Mutating a minibinder against an HTH gntR-type domain-containing protein

The starting design is a 70-residue minibinder modelled against an HTH gntR-type domain-containing protein, possibly just one domain of it.

Target sequence: MYIEIDETSRVPVYLQLANQMIHHIAEGNVVPYDQLPSGRAFAKSLQINMHTVNKAYHYLEEKQLILVQPKSGAIIHPDALKAATKVEREDLISRLKPIIDEAKCKQLDVADLLKLIEKGEG

Starting binder: NPPELVTPEELLRRIPGGIIIVRQVRTDPDGSILFEVLYEADGEWRANRVDVPADQLDAFRARLRELAAQ

The two are predicted to dock like this:
Amino acid sequence: MYIEIDETSRVPVYLQLANQMIHHIAEGNVVPYDQLPSGRAFAKSLQINMHTVNKAYHYLEEKQLILVQPKSGAIIHPDALKAATKVEREDLISRLKPIIDEAKCKQLDVADLLKLIEKGEG
Amino acid sequence: NPPELVTPEELLRRIPGGIIIVRQVRTDPDGSILFEVLYEADGEWRANRVDVPADQLDAFRARLRELAAQ
């Protein structure tokens, strides 16, 4: 799993970390039960505030993509790659709808937008 | 104390694969980037600094991604 953090980005560090972890889980680059560094290991090794790492891990735990383990950091959740529940599906759709509507306002073809995303284009 | 500074070649030899987390510490006026790199080796989380010239950035990132895919 390769992650790169840029503290000069307008994207908050906790989201940079969380979104890249989600990407690697979705691509199968990490699998259920894989071990993640503790917040302490991050702070000591990369000079990243432990609160920022904990915020990223909490964000991922609320999505059931990781499990935070007492005294040992975190693992990839056993169910991280399970099919979405009805509630999860509806939540994802409701979050996507505003983005899709904004794309339409900017005259972007939604099908073409999705093709660009799948190619790793932005 | 910041992590030990090593060359890009030495860092790539130290990383066995797995989880690699990279932070941009600074970009210099000539376009080179000082990175801090977190990786696991011998059951321990380790970190190093590496100064990568601008013309080597793409190759360096590509090599780290290859190692991380192992």

The binder's first strand pairs with the target's N-terminal strand, with binder G18, I20, V22 and Q24 making backbone hydrogen bonds along target M1, I3 and I5. Beside this seam, binder I21 and L38 cover a hydrophobic patch around target F42 and L46. Binder R23 forms a salt bridge with target E7, while the binder's second helix lies over target Y2 and reaches target E4 through R61.

All structures and binding effects here are computed, and would need confirming by experiment. Every mutation is in the binder, and each mutant is built on the best design so far, the incumbent.

1. Versus the starting design, L12Y is predicted to bind about equally well. Position 12 is in the first helix, where neither leucine nor tyrosine keeps up any contact with the target. The starting design remains the incumbent.

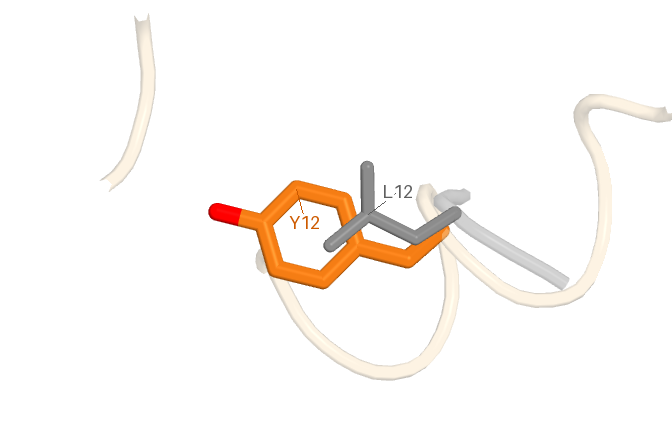
L12Y, with the old side chain gray and the new one orange; target residues are blue in close-ups, but none is near enough to draw here. In every panel, a dashed line is a polar contact in that particular model; some don't hold up in repeat predictions, and the text doesn't count them.

2. With Q56E introduced, predicted affinity holds steady. This adds a negative charge to the second helix, but neither side chain engages the target, so the charge has no evident partner. Q56 stays.

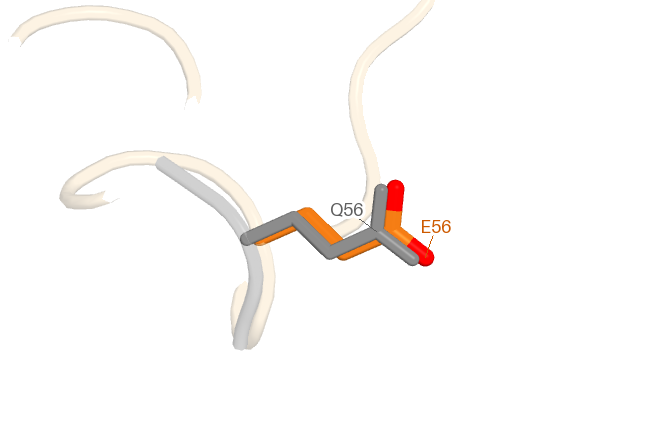
Q56E, with no target residue close enough to draw.

3. If I had to sum up the prediction for R46V in a word, it'd be neutral. Valine generally suits a β-strand, but at this third-strand position it makes no lasting target contact, and neither does arginine. The incumbent is unchanged.

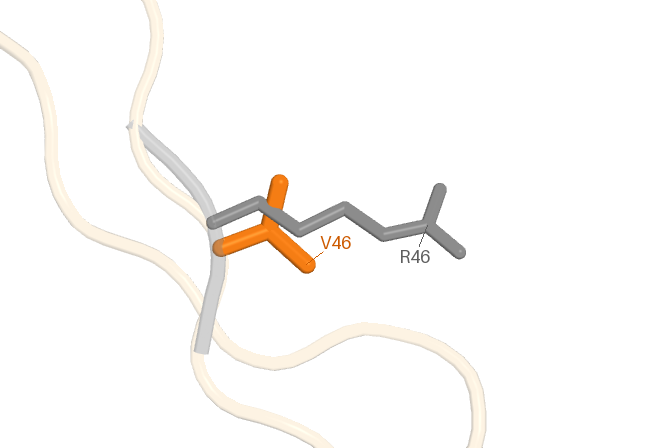
R46V, with no target residue within drawing range.

4. Versus the incumbent, I19F plus A47Y binds worse in the model. On the first strand, F19 keeps the contact with target M1 and also reaches target L36 and P37. On the third, Y47 rests against target S45 as alanine does. Meanwhile, binder I20 loses its contact with target Y2. The larger rings may disturb the fit along the seam, but I can't assign that to either one. Both are discarded.

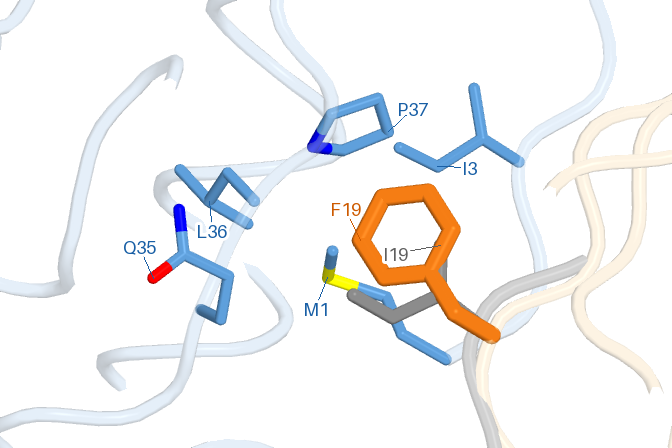
I19F beside target M1, I3, Q35, L36 and P37.

5. With N1L and I20V introduced, computed affinity stays about level. The binder's N-terminal residue only grazes target Q47 either way. On the first strand, the shorter V20 gives up side-chain contact with target Y2 but preserves the backbone hydrogen bonds to target M1 and I3, which may be this position's main job. Neither mutation is kept.

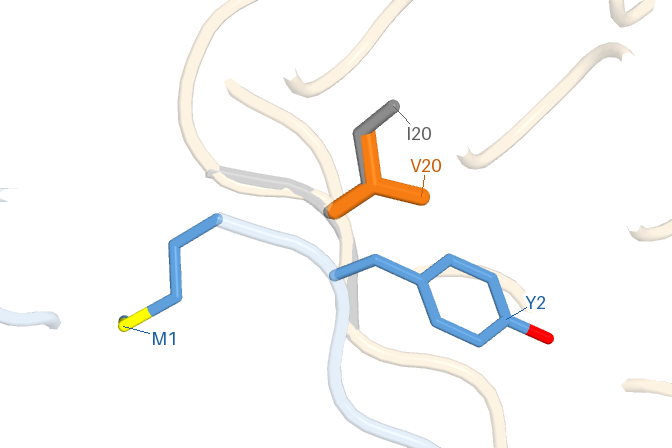
I20V beside target M1 and Y2.

6. In a word, the prediction for V25A is better. The position is on the first strand, just past the stretch that pairs with the target. Neither valine nor alanine makes a lasting target contact, so the contacts don't explain the gain. This mutant becomes the incumbent.

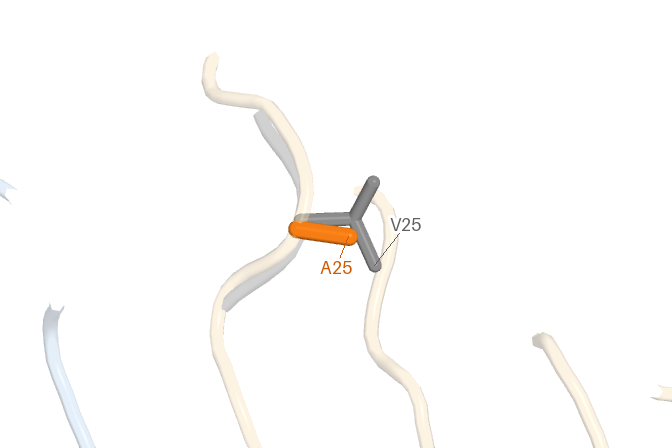
V25A, with no target residue near enough to show.

7. Against the new incumbent, L64I is predicted to bind worse. Both isomers sit against target Y2 from the second helix, and binder R23 even adds a contact with target L46. The contacts offer no clear cause, though β-branched isoleucine may suit the helix, or the fit against the ring, less well. L64 stays.

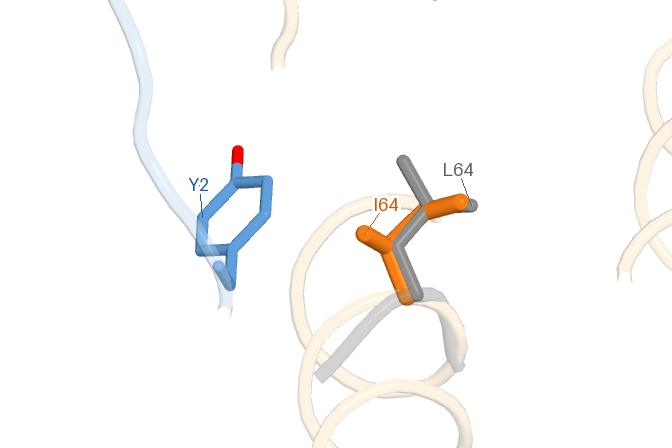
L64I next to target Y2.

8. With R23V introduced, modelled affinity falls. This first-strand arginine lies along target I5, E7 and I48, forms a salt bridge with that glutamate, and hydrogen-bonds to the backbone of target L46. Valine keeps the packing but can supply neither polar interaction, which probably explains the drop. Binder I21 also loses target L46, and new contacts from binder E36 and W45 evidently don't compensate. R23 stays.

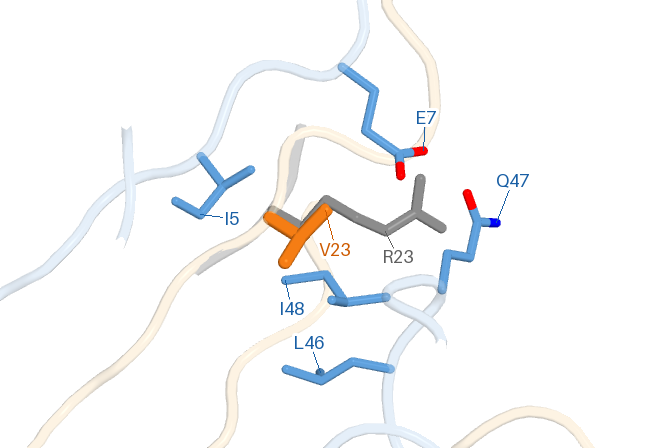
R23V among target I5, E7, L46, Q47 and I48.

9. My one-word summary of the prediction for G18D is worse. The residue sits in the loop before the first strand, and its backbone hydrogen bond to target M1 survives, so the contacts give no reason. My guess is that the loop favors a backbone shape that glycine adopts more easily. G18 is retained.

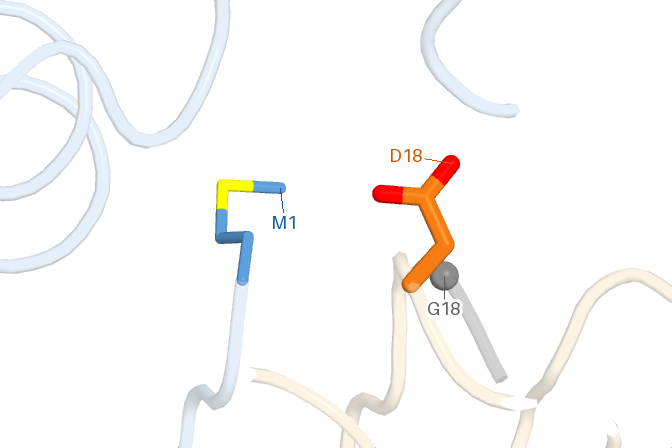
G18D next to target M1.

10. Compared with the incumbent, P3T is expected to bind about as well. In the binder's N-terminal loop, proline brushes target S45 and Q47, while threonine brushes only the serine. Such glancing contacts seem to matter little, and the mutation is dropped.

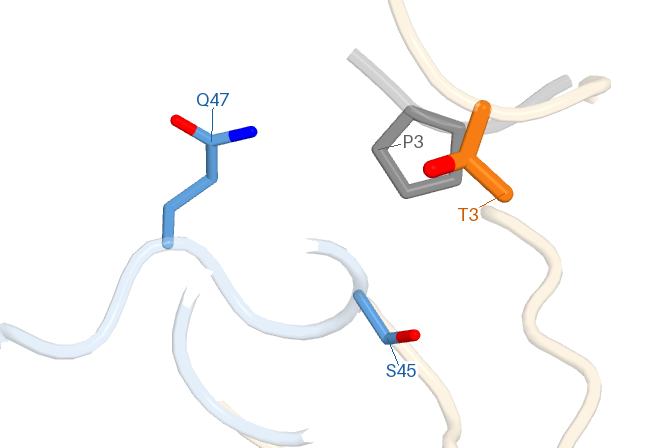
P3T near target S45 and Q47.

11. With L38Y introduced, predicted affinity falls sharply. From the second strand, leucine nestles against target P37, F42, S45 and L46, whereas tyrosine loses the proline and phenylalanine. The disruption spreads: binder I20 loses target Y2, and binder R23 loses both target I48 and its hydrogen bond to the target L46 backbone. I infer that the long, polar-tipped ring doesn't fit this hydrophobic patch and shifts the neighboring interface. L38 stays.

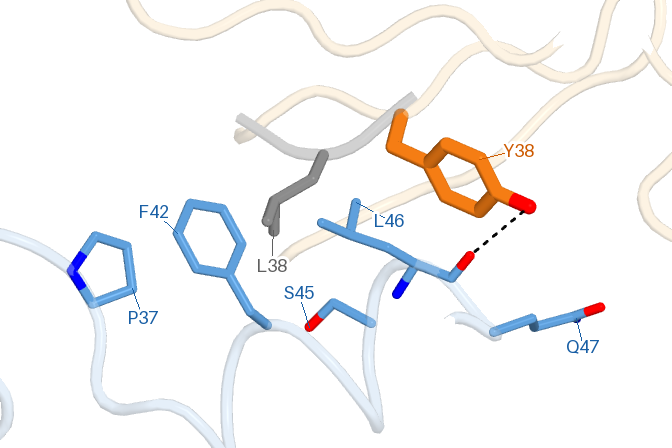
L38Y among target P37, F42, S45, L46 and Q47.

12. Summed up in a word, L12Y plus E40R is predicted to be better. Y12 still makes no lasting target contact. On the second strand, R40 reaches target Q35, which glutamate does not, and binder R23 gains contact with target L46. Since L12Y was neutral in the starting design, the longer arginine is the likelier contributor, although it is not tested alone. Both mutations join V25A in the incumbent.

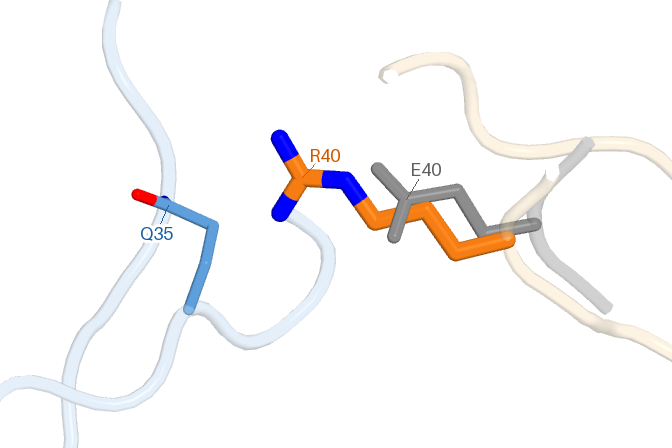
E40R next to target Q35.

13. Versus that incumbent, Q24R plus R40T is computed to bind worse. On the first strand, R24 keeps the backbone bond to target I5 and replaces a hydrogen bond to target E4 with salt bridges to target E4 and D6. However, T40 loses target Q35. Elsewhere, binder I21 gains target P37, but binder L38 loses target F42 and binder R61 no longer lies against target E4. Either mutation could be responsible, so added salt bridges are no guarantee of a net gain. Neither is kept.

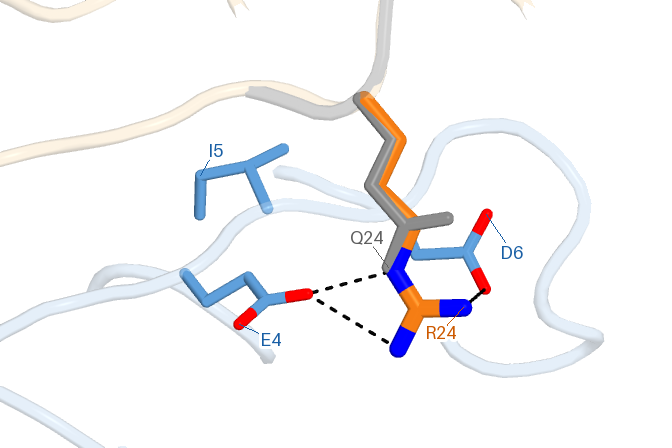
Q24R beside target E4, I5 and D6.

14. With E36R introduced, predicted affinity rises. In the incumbent, this second-strand glutamate already touches target L46 and Q47 and hydrogen-bonds to the latter. Arginine preserves all of that and adds a hydrogen bond to the backbone of target S45. That plausibly explains the gain, because arginine can donate to a backbone carbonyl and a charged glutamate cannot. E36R is carried forward.

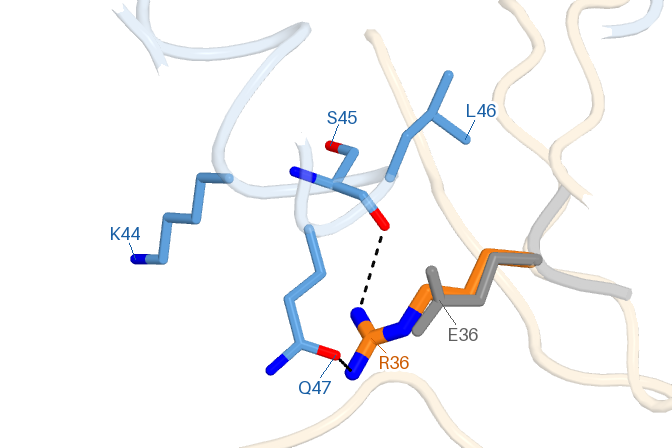
E36R beside target K44, S45, L46 and Q47.

15. If I had to give the modelled result of R23F plus Q24P one word, it'd be worse. F23 covers the same target residues as arginine, but without the salt bridge to target E7 or the bond to the target L46 backbone. Proline has no backbone NH, and P24 loses both the strand pairing with target I5 and the side-chain bond to target E4. Binder R36 also loses its bond to target S45. Both mutations plausibly cost something, and both are discarded.

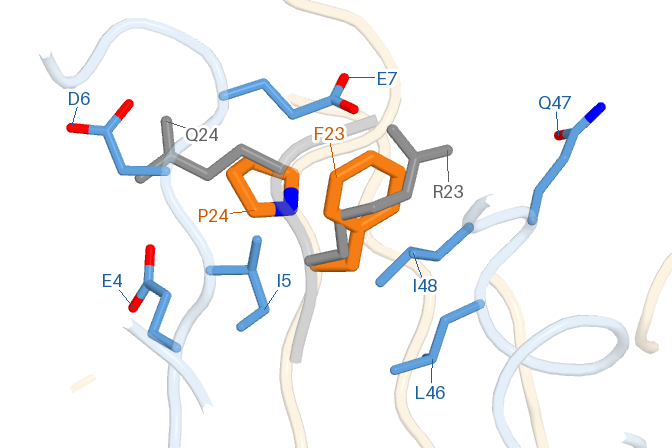
R23F and Q24P with target E4 through E7 and L46 through I48.

16. Relative to the incumbent, F35L plus R61G is predicted to bind worse. On the second strand, L35 gives up only a faint touch on target E4. In the second helix, glycine removes the salt bridge to that residue and may also loosen the helix. Binder R65 picks up a bridge instead, but binder V22 and Q24 lose their hold on target E4, and Q24 unpairs from target I5. I suspect R61G, though this pair can't isolate it. The incumbent stands.

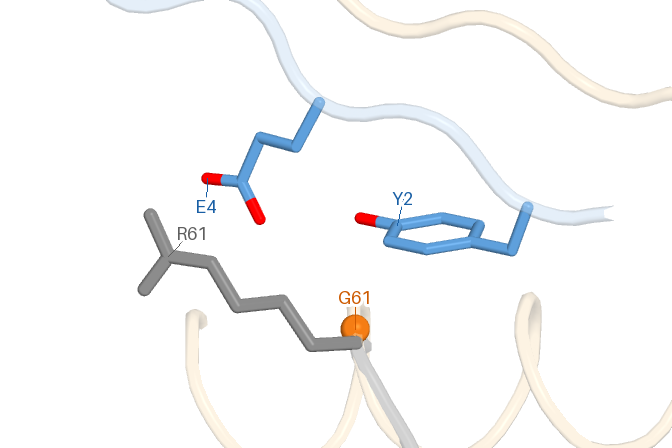
R61G near target Y2 and E4.

17. With R61N introduced alone, computed affinity drops. Asparagine hydrogen-bonds to target Y2, but it is short and uncharged, and the salt bridge and packing with target E4 disappear. Binder V22 again loses target E4, and binder Q24 loses target D6. This supports the idea that arginine's reach and charge help organize this side of the interface. R61 stays.

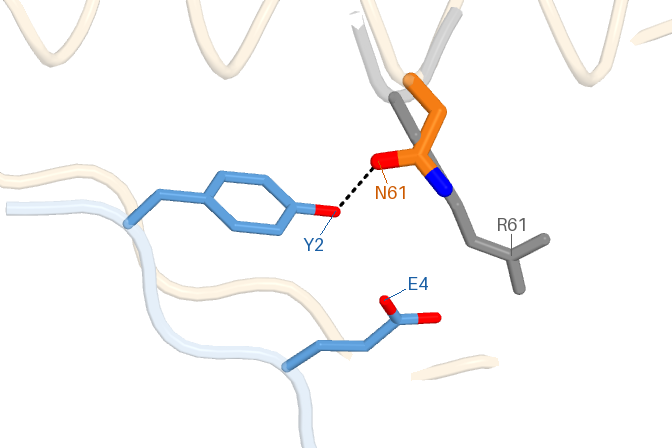
R61N near target Y2 and E4.

18. For I21V plus F35W, the prediction in a word is neutral. V21 still meets target I3, F42 and L46 from the first strand, and W35 makes fuller contact with target E4 than phenylalanine does. In exchange, binder I20 loses target Y2, while binder Q24 loses target D6 and its backbone bond to target I5. Gains and losses may cancel, and neither mutation is adopted.

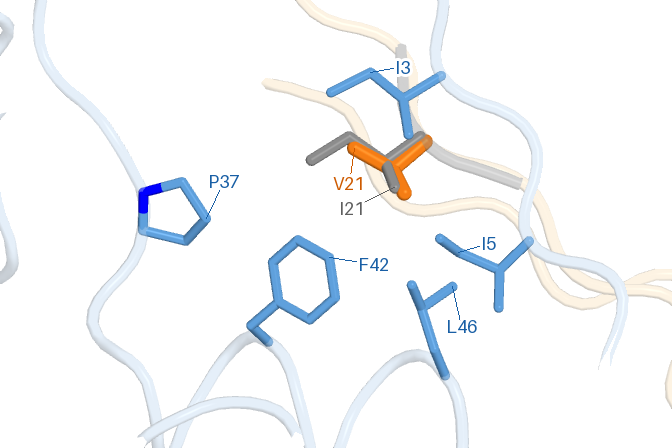
I21V among target I3, I5, P37, F42 and L46.

The best design overall carries L12Y, V25A, E36R and E40R. It is predicted to bind far better than the start, and its interface is modelled with confidence.

Final binder: NPPELVTPEELYRRIPGGIIIVRQARTDPDGSILFRVLYRADGEWRANRVDVPADQLDAFRARLRELAAQ

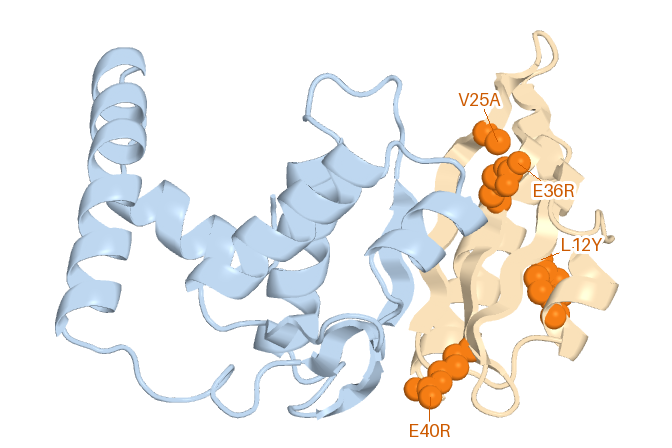
The final complex, with the target pale blue, the binder pale orange and side chains that differ from the start as orange spheres.

So what does this target want? The predictions favor a binder strand whose backbone pairs with target M1, I3 and I5, entered through glycine at 18. The patch around target F42 and L46 appears to suit aliphatic side chains, with leucine at binder position 38 and isoleucine, or perhaps valine, at 21. Against target Y2, leucine at binder position 64 is preferred to isoleucine.

Around that core, the predictions favor arginines with specific partners: binder R23 for target E7 and the L46 backbone, binder R61 for target E4, binder R36 for the target S45 backbone and, less certainly, binder R40 for target Q35. They also support keeping glutamine at binder position 24 and, for reasons the contacts don't reveal, using alanine at 25.

They argue most strongly against tyrosine at binder position 38, and also against stripping the charge from R23 or R61. Aromatics at 19 and 47 together fare poorly, as does the mutant with proline in the pairing strand, so judge any new contact by what it displaces as well as what it adds.